# Side-chain changes in a minibinder against a Streptomyces peptidase inhibitor of family I36

Target sequence: MSSWTKRAATTVSGMALVAGSLLAGAPSAQAAGACASDALCIYDGSSFTGKKISSRSTNSCFSTSSYDFDWIASYKNNLPVKAIVWVPHDKYPWFREARTFPAGGFSSRIGVDGLGGEYYDQVCMGNAKPWG

Starting binder sequence: NKEEIERKREKVEKMAEILIERLKMIIEAIKSGSASPEELKKMVQLFLVMLRDFLANVKIYINALKEAQ

Predicted complex (target, then binder):
């Protein structure tokens, strides 16, 4: 009985994590706290406080407005890839880059009021673009 | 509460205004013939991403209204 249960649980969990990181990459909103060593974390308070959105994806985008998130005040990027905040262009029907969070970078105070708090703002990890 | 519901309503209203303006930009590009097929595809793909975000925020607002009942 014991050998059957060990094998199934461990293998499926590991494969699902890898697939989930590449495909779903869905961010989660949660209370402020540590940033996982394989995640991008953004915070709506300075010094890594307030609401937190975290993602383990290296090639996807998410919208900050869908998480009831005011704006990005601090970040930790523990991903091996950069992340870019994209904002709708004022004049044209596409997006422009507003800020880059380098791989392995962090800031306890970004110093850009309203970053990621405008409507339709996207955070894109790796080489992902808002348009797909 | 009333203040939070009002904030969500204003957000949805403003998001709708932006979305409409984006659709107008696409319509102008089609009418003028100014966009290549690749550019038009990109414009439409971005519009669909924005529409998804808008609908998500409408759902948040609707849920807030239901909780206030």

All structures and effects described here are computational predictions for the binding interface, not measurements.

## V49M

Under V49M, the predicted affinity of the binder rises. Valine, on the binder's second helix, only grazes target Q122 and P130, whereas methionine rests against F95 and Q122. The longer, flexible side chain probably fills space that valine cannot reach. This mutant becomes the current lead.

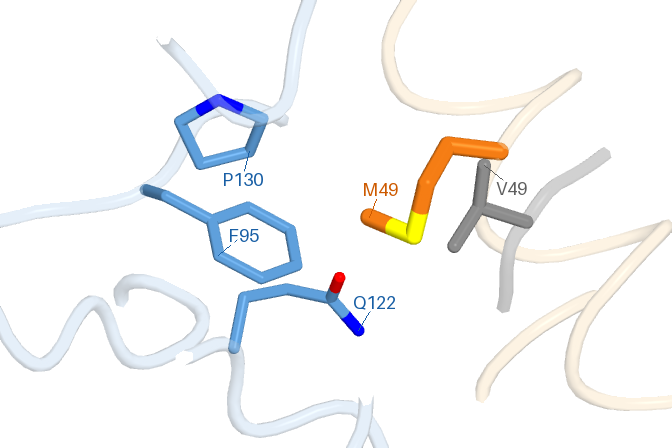
V49M beside target F95, Q122 and P130, with the old side chain gray, the new one orange and target residues blue. Dashes in these pictures mark polar contacts in a single prediction; the discussion ignores those that don't recur across predictions.

## L46S

With L46S, the modelled complex seems much more tightly bound. Leucine, on the second helix, contacts target W94, F95, P130 and W131, and serine keeps only the first two. Binder M49 also leaves F95, but I26 now meets target P93, while E39 and K42 reach W94. A smaller residue may let the surrounding binder settle against this loop. L46S is carried forward.

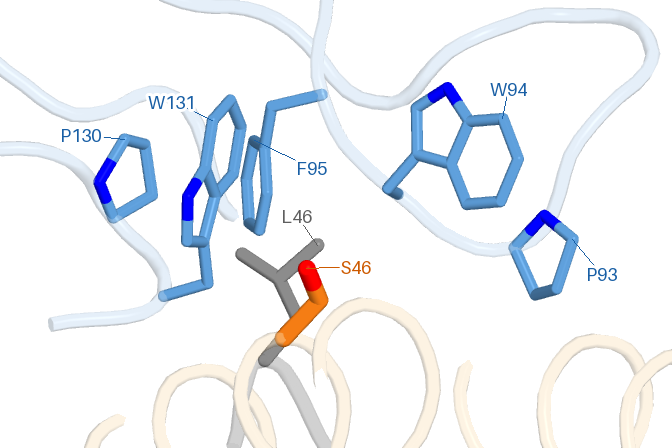
L46S with target P93, W94, F95, P130 and W131.

## A16K+I26P

Next to the current lead, the A16K+I26P mutant is predicted to bind far worse. Both changes lie in the first helix. Lysine, like alanine, hardly reaches target Y120, while proline gives up isoleucine's contact with P93. Proline lacks a backbone amide hydrogen and may distort the helix, although its effect cannot be separated from the lysine's.

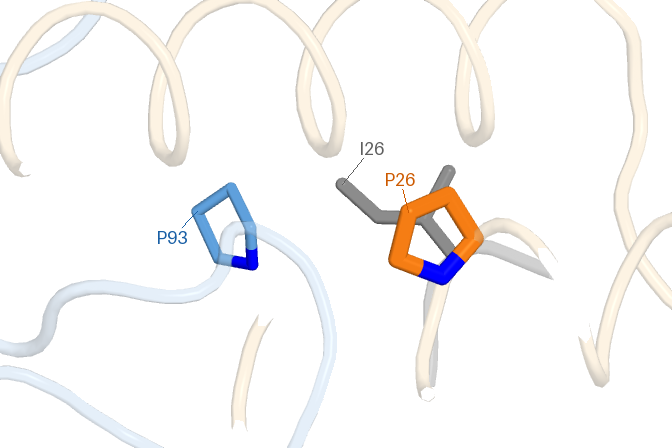
I26P near target P93.

## E39W+Q45M

Within the binder, E39W+Q45M sharply decreases the computed affinity. On the second helix, tryptophan adds target Y92 to glutamate's contact with W94, and methionine takes glutamine's place against W131. However, binder K11 and R22 lose their hydrogen bonds to the backbone of target S65 and Y92, respectively. The added bulk may unseat the first helix.

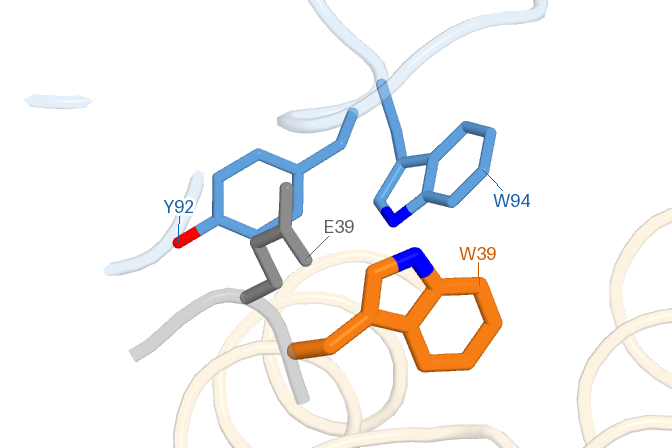
E39W with target Y92 and W94.

## R22I

For the R22I mutant, predicted binding deteriorates greatly. Arginine extends from the first helix to lie against target P88 and P93 and hydrogen-bond to the backbone of H89 and Y92. Isoleucine cannot make those bonds and touches only W94. The binder shifts, and its K11 lets go of target S65, suggesting that arginine anchors the whole arrangement.

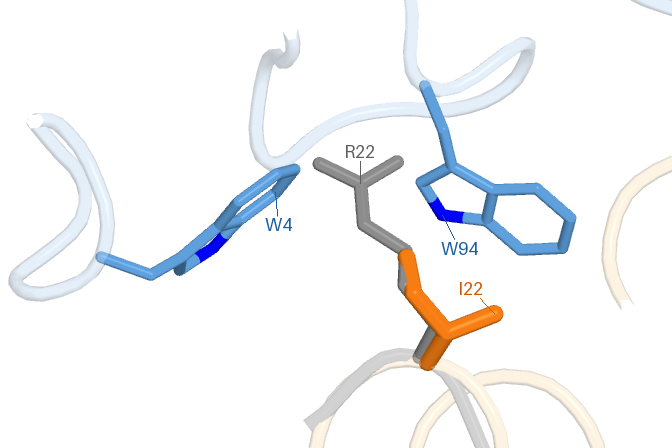
R22I with target W4 and W94, the old binder overlaid on the new pose.

## M25E

M25E, compared with the current lead, produces much looser binding in the model. Methionine, on the first helix, covers target K91, Y92 and P93. Glutamate instead meets and hydrogen-bonds to W94, while binder K11 and R22 lose their bonds to target S65 and Y92. A carboxylate probably substitutes poorly for a nonpolar chain against tyrosine and proline rings.

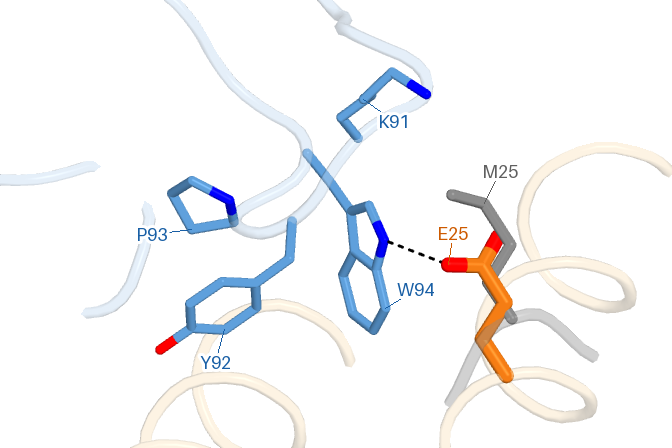
M25E with target K91, Y92, P93 and W94.

## M43F+Q45F

Under M43F+Q45F, the expected affinity falls steeply. Both second-helix positions keep their target partners, P93 and W94 for 43 and W131 for 45. Binder M25, however, loses target K91 and Y92, and binder D53 trades a hydrogen bond to S65 for one to Q122. Either rigid ring, or both, may crowd the interface.

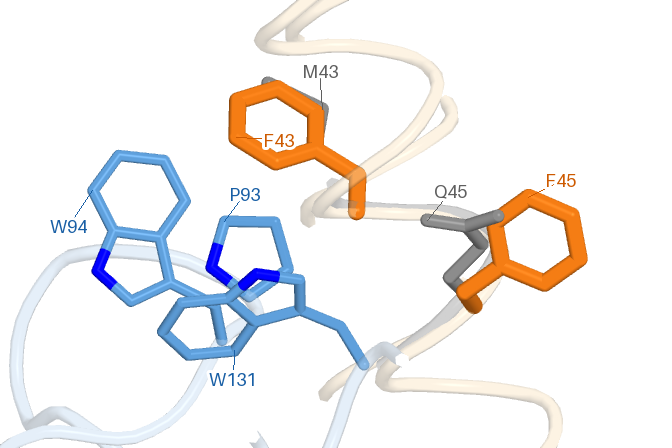
M43F+Q45F with target P93, W94 and W131.

## S46D

With S46D, the predicted complex seems far more loosely bound. Aspartate leaves target F95, contacts Y92, W94 and W131, and hydrogen-bonds to Y92 and the backbone of G132. Meanwhile, binder R22 and M25 lose their links to Y92. The new bonds probably cannot repay that disruption and the cost of placing a charge among aromatic rings.

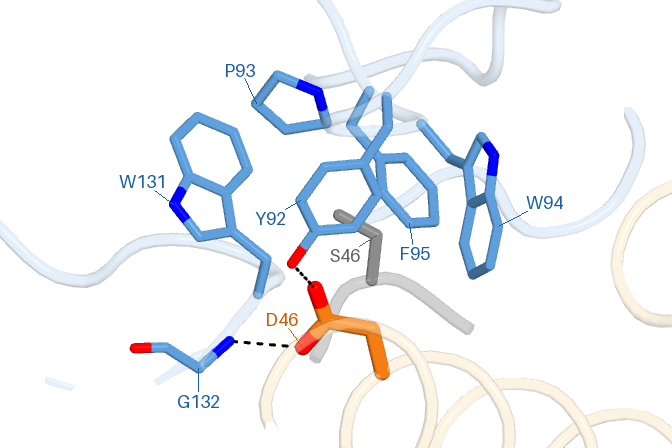
S46D with target Y92, P93, W94, F95, W131 and G132.

## S46M+M49V

Next to the current lead, the S46M+M49V mutant binds worse in the prediction. Methionine at 46 adds target P88 and P93 to serine's contacts, and the restored valine moves from Q122 and P130 to F95 and W131. Binder I26 loses target P93. Renewed bulk at 46 and shorter reach at 49 could both contribute.

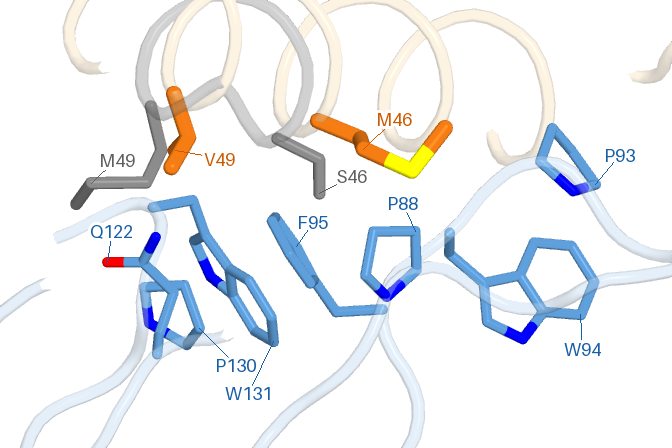
S46M+M49V with target P88, P93, W94, F95, Q122, P130 and W131.

## K14L

Within the binder, K14L greatly decreases the predicted affinity. Lysine and leucine both lie against target Y119 from the first helix, while binder M49 and N57 lose contact with target Q122 and S65, respectively. Lysine's charge may interact favorably with the tyrosine ring, but the contacts do not clearly explain so large a loss.

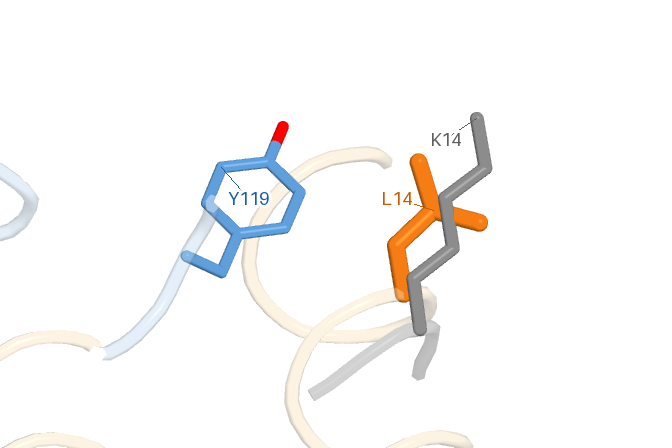
K14L beside target Y119.

## I18V+E39M

For the I18V+E39M mutant, computed binding deteriorates. Isoleucine, on the first helix, spans target Y119 and Y120, but the shorter valine reaches only Y120. Methionine at 39 preserves glutamate's contact with W94, and binder M25 loses target K91. Thinner coverage of the tyrosines is a plausible cause, though neither change is tested alone.

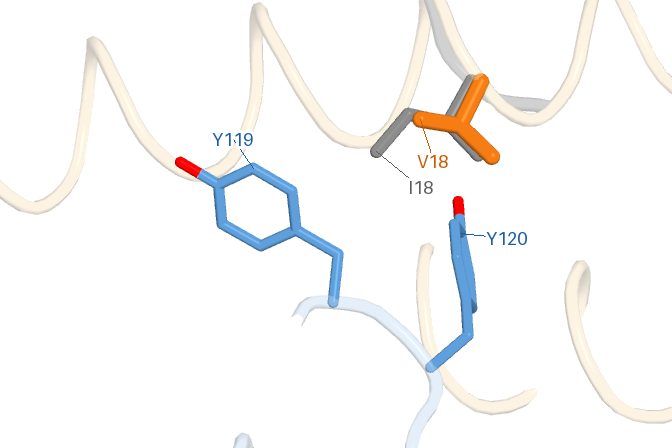
I18V with target Y119 and Y120.

## I26T+Q45G

I26T+Q45G, compared with the current lead, produces tighter predicted binding. Both smaller residues withdraw from the target, threonine to a faint contact with P93 and glycine to the fringe of P130 and W131. Binder L19 now meets target Y120, and binder D53 switches a hydrogen bond from S65 to Q122. Trimming these positions may let the helices seat better, although credit belongs only to the pair. This mutant becomes the current lead.

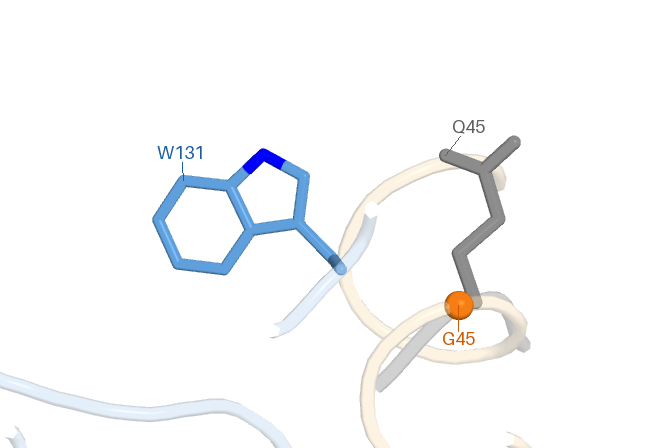
Q45G near target W131.

## M43W

Under M43W, the modelled affinity declines. Tryptophan touches the same target residues as methionine, P93 and W94, while binder L19 loses Y120. Together with the earlier mutant containing phenylalanine here, this suggests that the loop accommodates a flexible chain better than a broad ring.

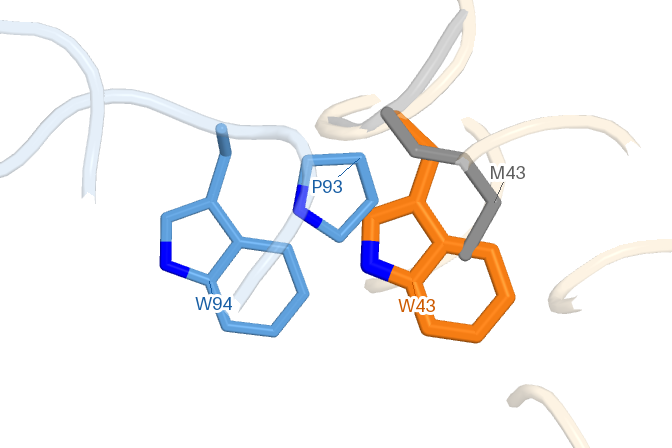
M43W with target P93 and W94.

## S46I+K59Q

With S46I+K59Q, the computed complex seems much more loosely bound. Isoleucine adds target W131 to serine's contacts, but binder L19, M25 and E39 lose target Y120, Y92 and W94, respectively. Neither residue at 59, farther along the second helix, makes lasting contact, so crowding at 46 is the likelier, though unproven, cause.

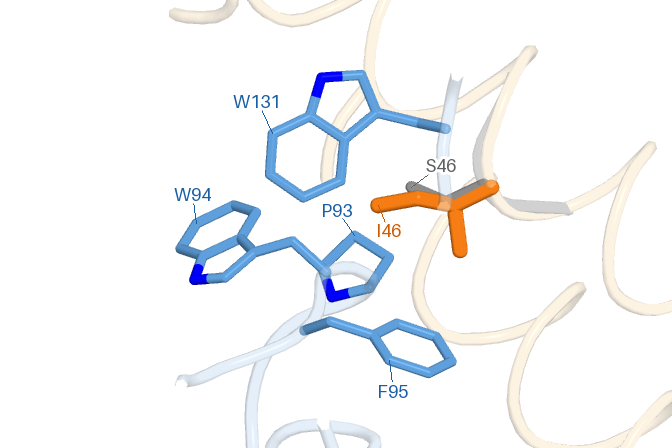
S46I with target P93, W94, F95 and W131, the old binder overlaid on the new pose.

## K42E

Next to the current lead, the K42E mutant is predicted to bind about equally well. Glutamate, like lysine, lies against target W94 and W131. Tolerance of a reversed charge suggests that this contact relies mainly on the side chain's carbon stem. The current lead keeps K42.

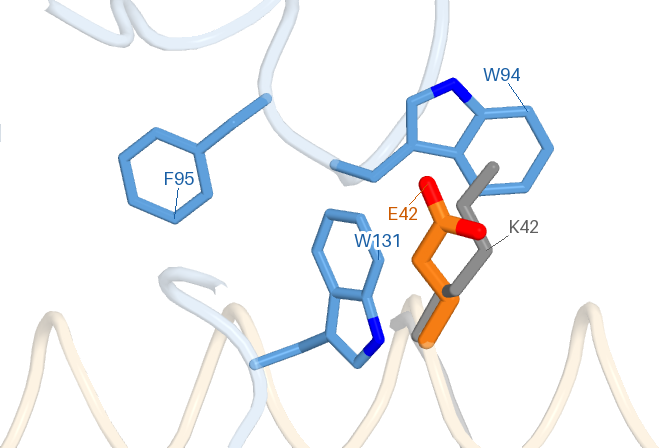
K42E with target W94, F95 and W131.

## K42M+S46F

Within the binder, K42M+S46F strongly decreases the expected affinity. Methionine retains lysine's target partners, and phenylalanine adds W131 to serine's. Binder L19, E39 and M50 lose target Y120, W94 and P88, respectively. The pattern resembles that with isoleucine at 46 and again suggests crowding, although K42M may contribute.

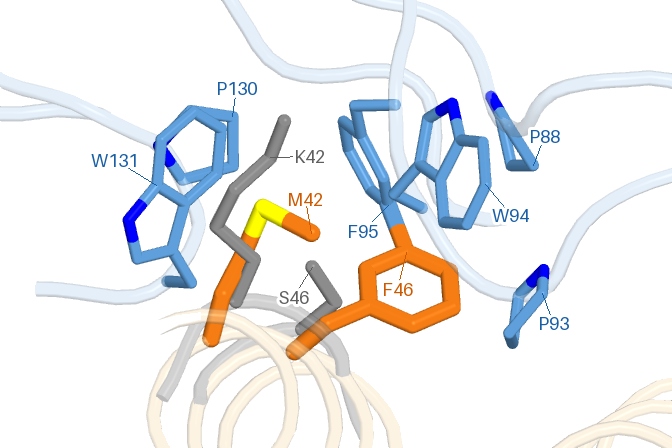
K42M+S46F with target P88, P93, W94, F95, P130 and W131.

## M15S

For the M15S mutant, predicted binding remains essentially unchanged. Serine, on the first helix, still touches target Y119 and Y120, and the backbone hydrogen bond to Y120 survives. Binder K11 and N57 lose contact with target Y119 and S65, respectively, at little apparent cost. Methionine's length seems dispensable, but the current lead retains it.

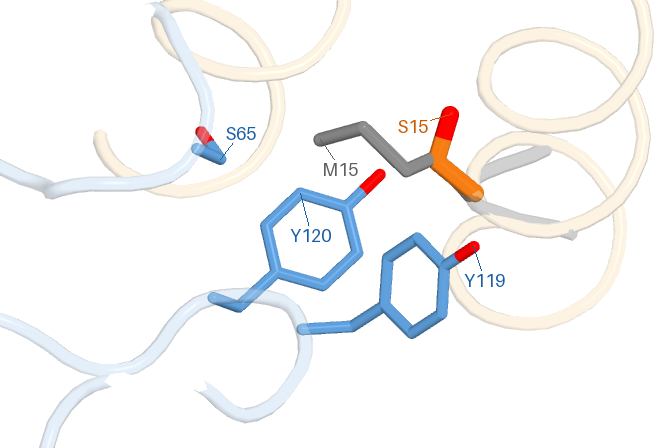
M15S with target S65, Y119 and Y120.

## R7F

R7F, compared with the current lead, produces roughly equivalent binding in the model. Arginine, early in the first helix, only skims target D68, and phenylalanine makes no persistent contact. Binder R52 gains a hydrogen bond to target Q122 without evident benefit. Position 7 appears peripheral, and the change is not adopted.

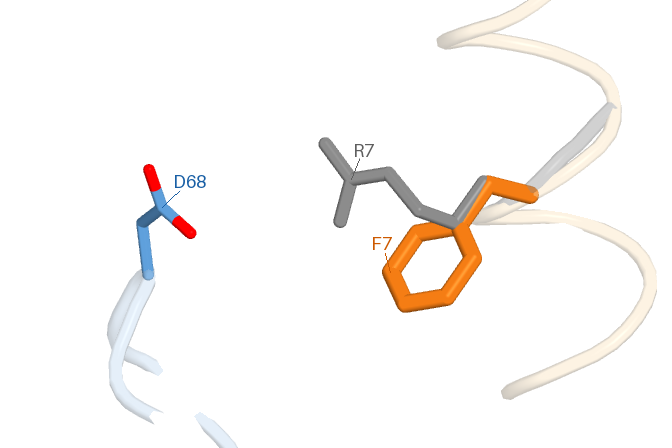
R7F near target D68.

## What the predictions favor

The best design carries V49M, L46S and I26T+Q45G, and is predicted to bind far better than the starting binder, with a confidently modelled interface.

Final binder sequence: NKEEIERKREKVEKMAEILIERLKMTIEAIKSGSASPEELKKMVGSFLMMLRDFLANVKIYINALKEAQ

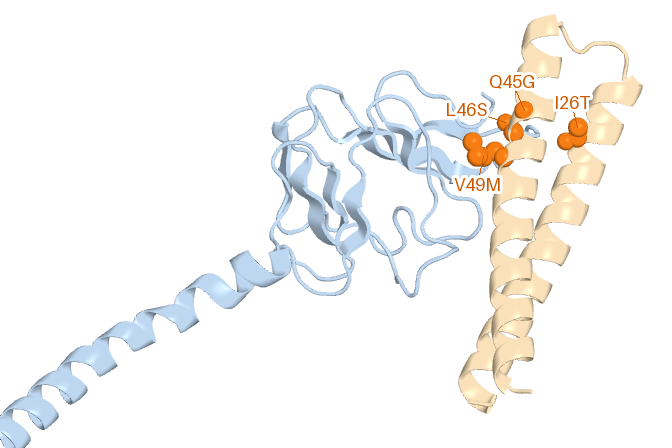
The final complex, with the target pale blue, the binder pale orange and side chains that differ from the start as orange spheres.

Along the first helix, the predictions favor arginine at 22 to hydrogen-bond to the backbone of target H89, Y92 and W94, and methionine at 25 to cover K91 through P93. Target Y119 and Y120 are served by lysine at 14 and, less certainly, isoleucine at 18. Binder K11, D53 and N57 supply hydrogen bonds around target S63, S65 and Q122, while M50 and F54 rest against Y120, though none of these five is varied.

Along the second helix, the models favor flexible methionines at 43 and 49, reaching target P93 and W94 from the former and Q122 and P130 from the latter. Between them, position 46 is best small and uncharged, as serine is, against W94 and F95. Smaller residues at 26 and 45 help as a pair, while 7, 15 and 42 each tolerate a very different side chain.

The predictions argue against bulk at 46, aromatic rings at 43, acidic residues at 25 or 46, and probably proline within the first helix. Extra contacts at one position offer little when they loosen the rest of the interface.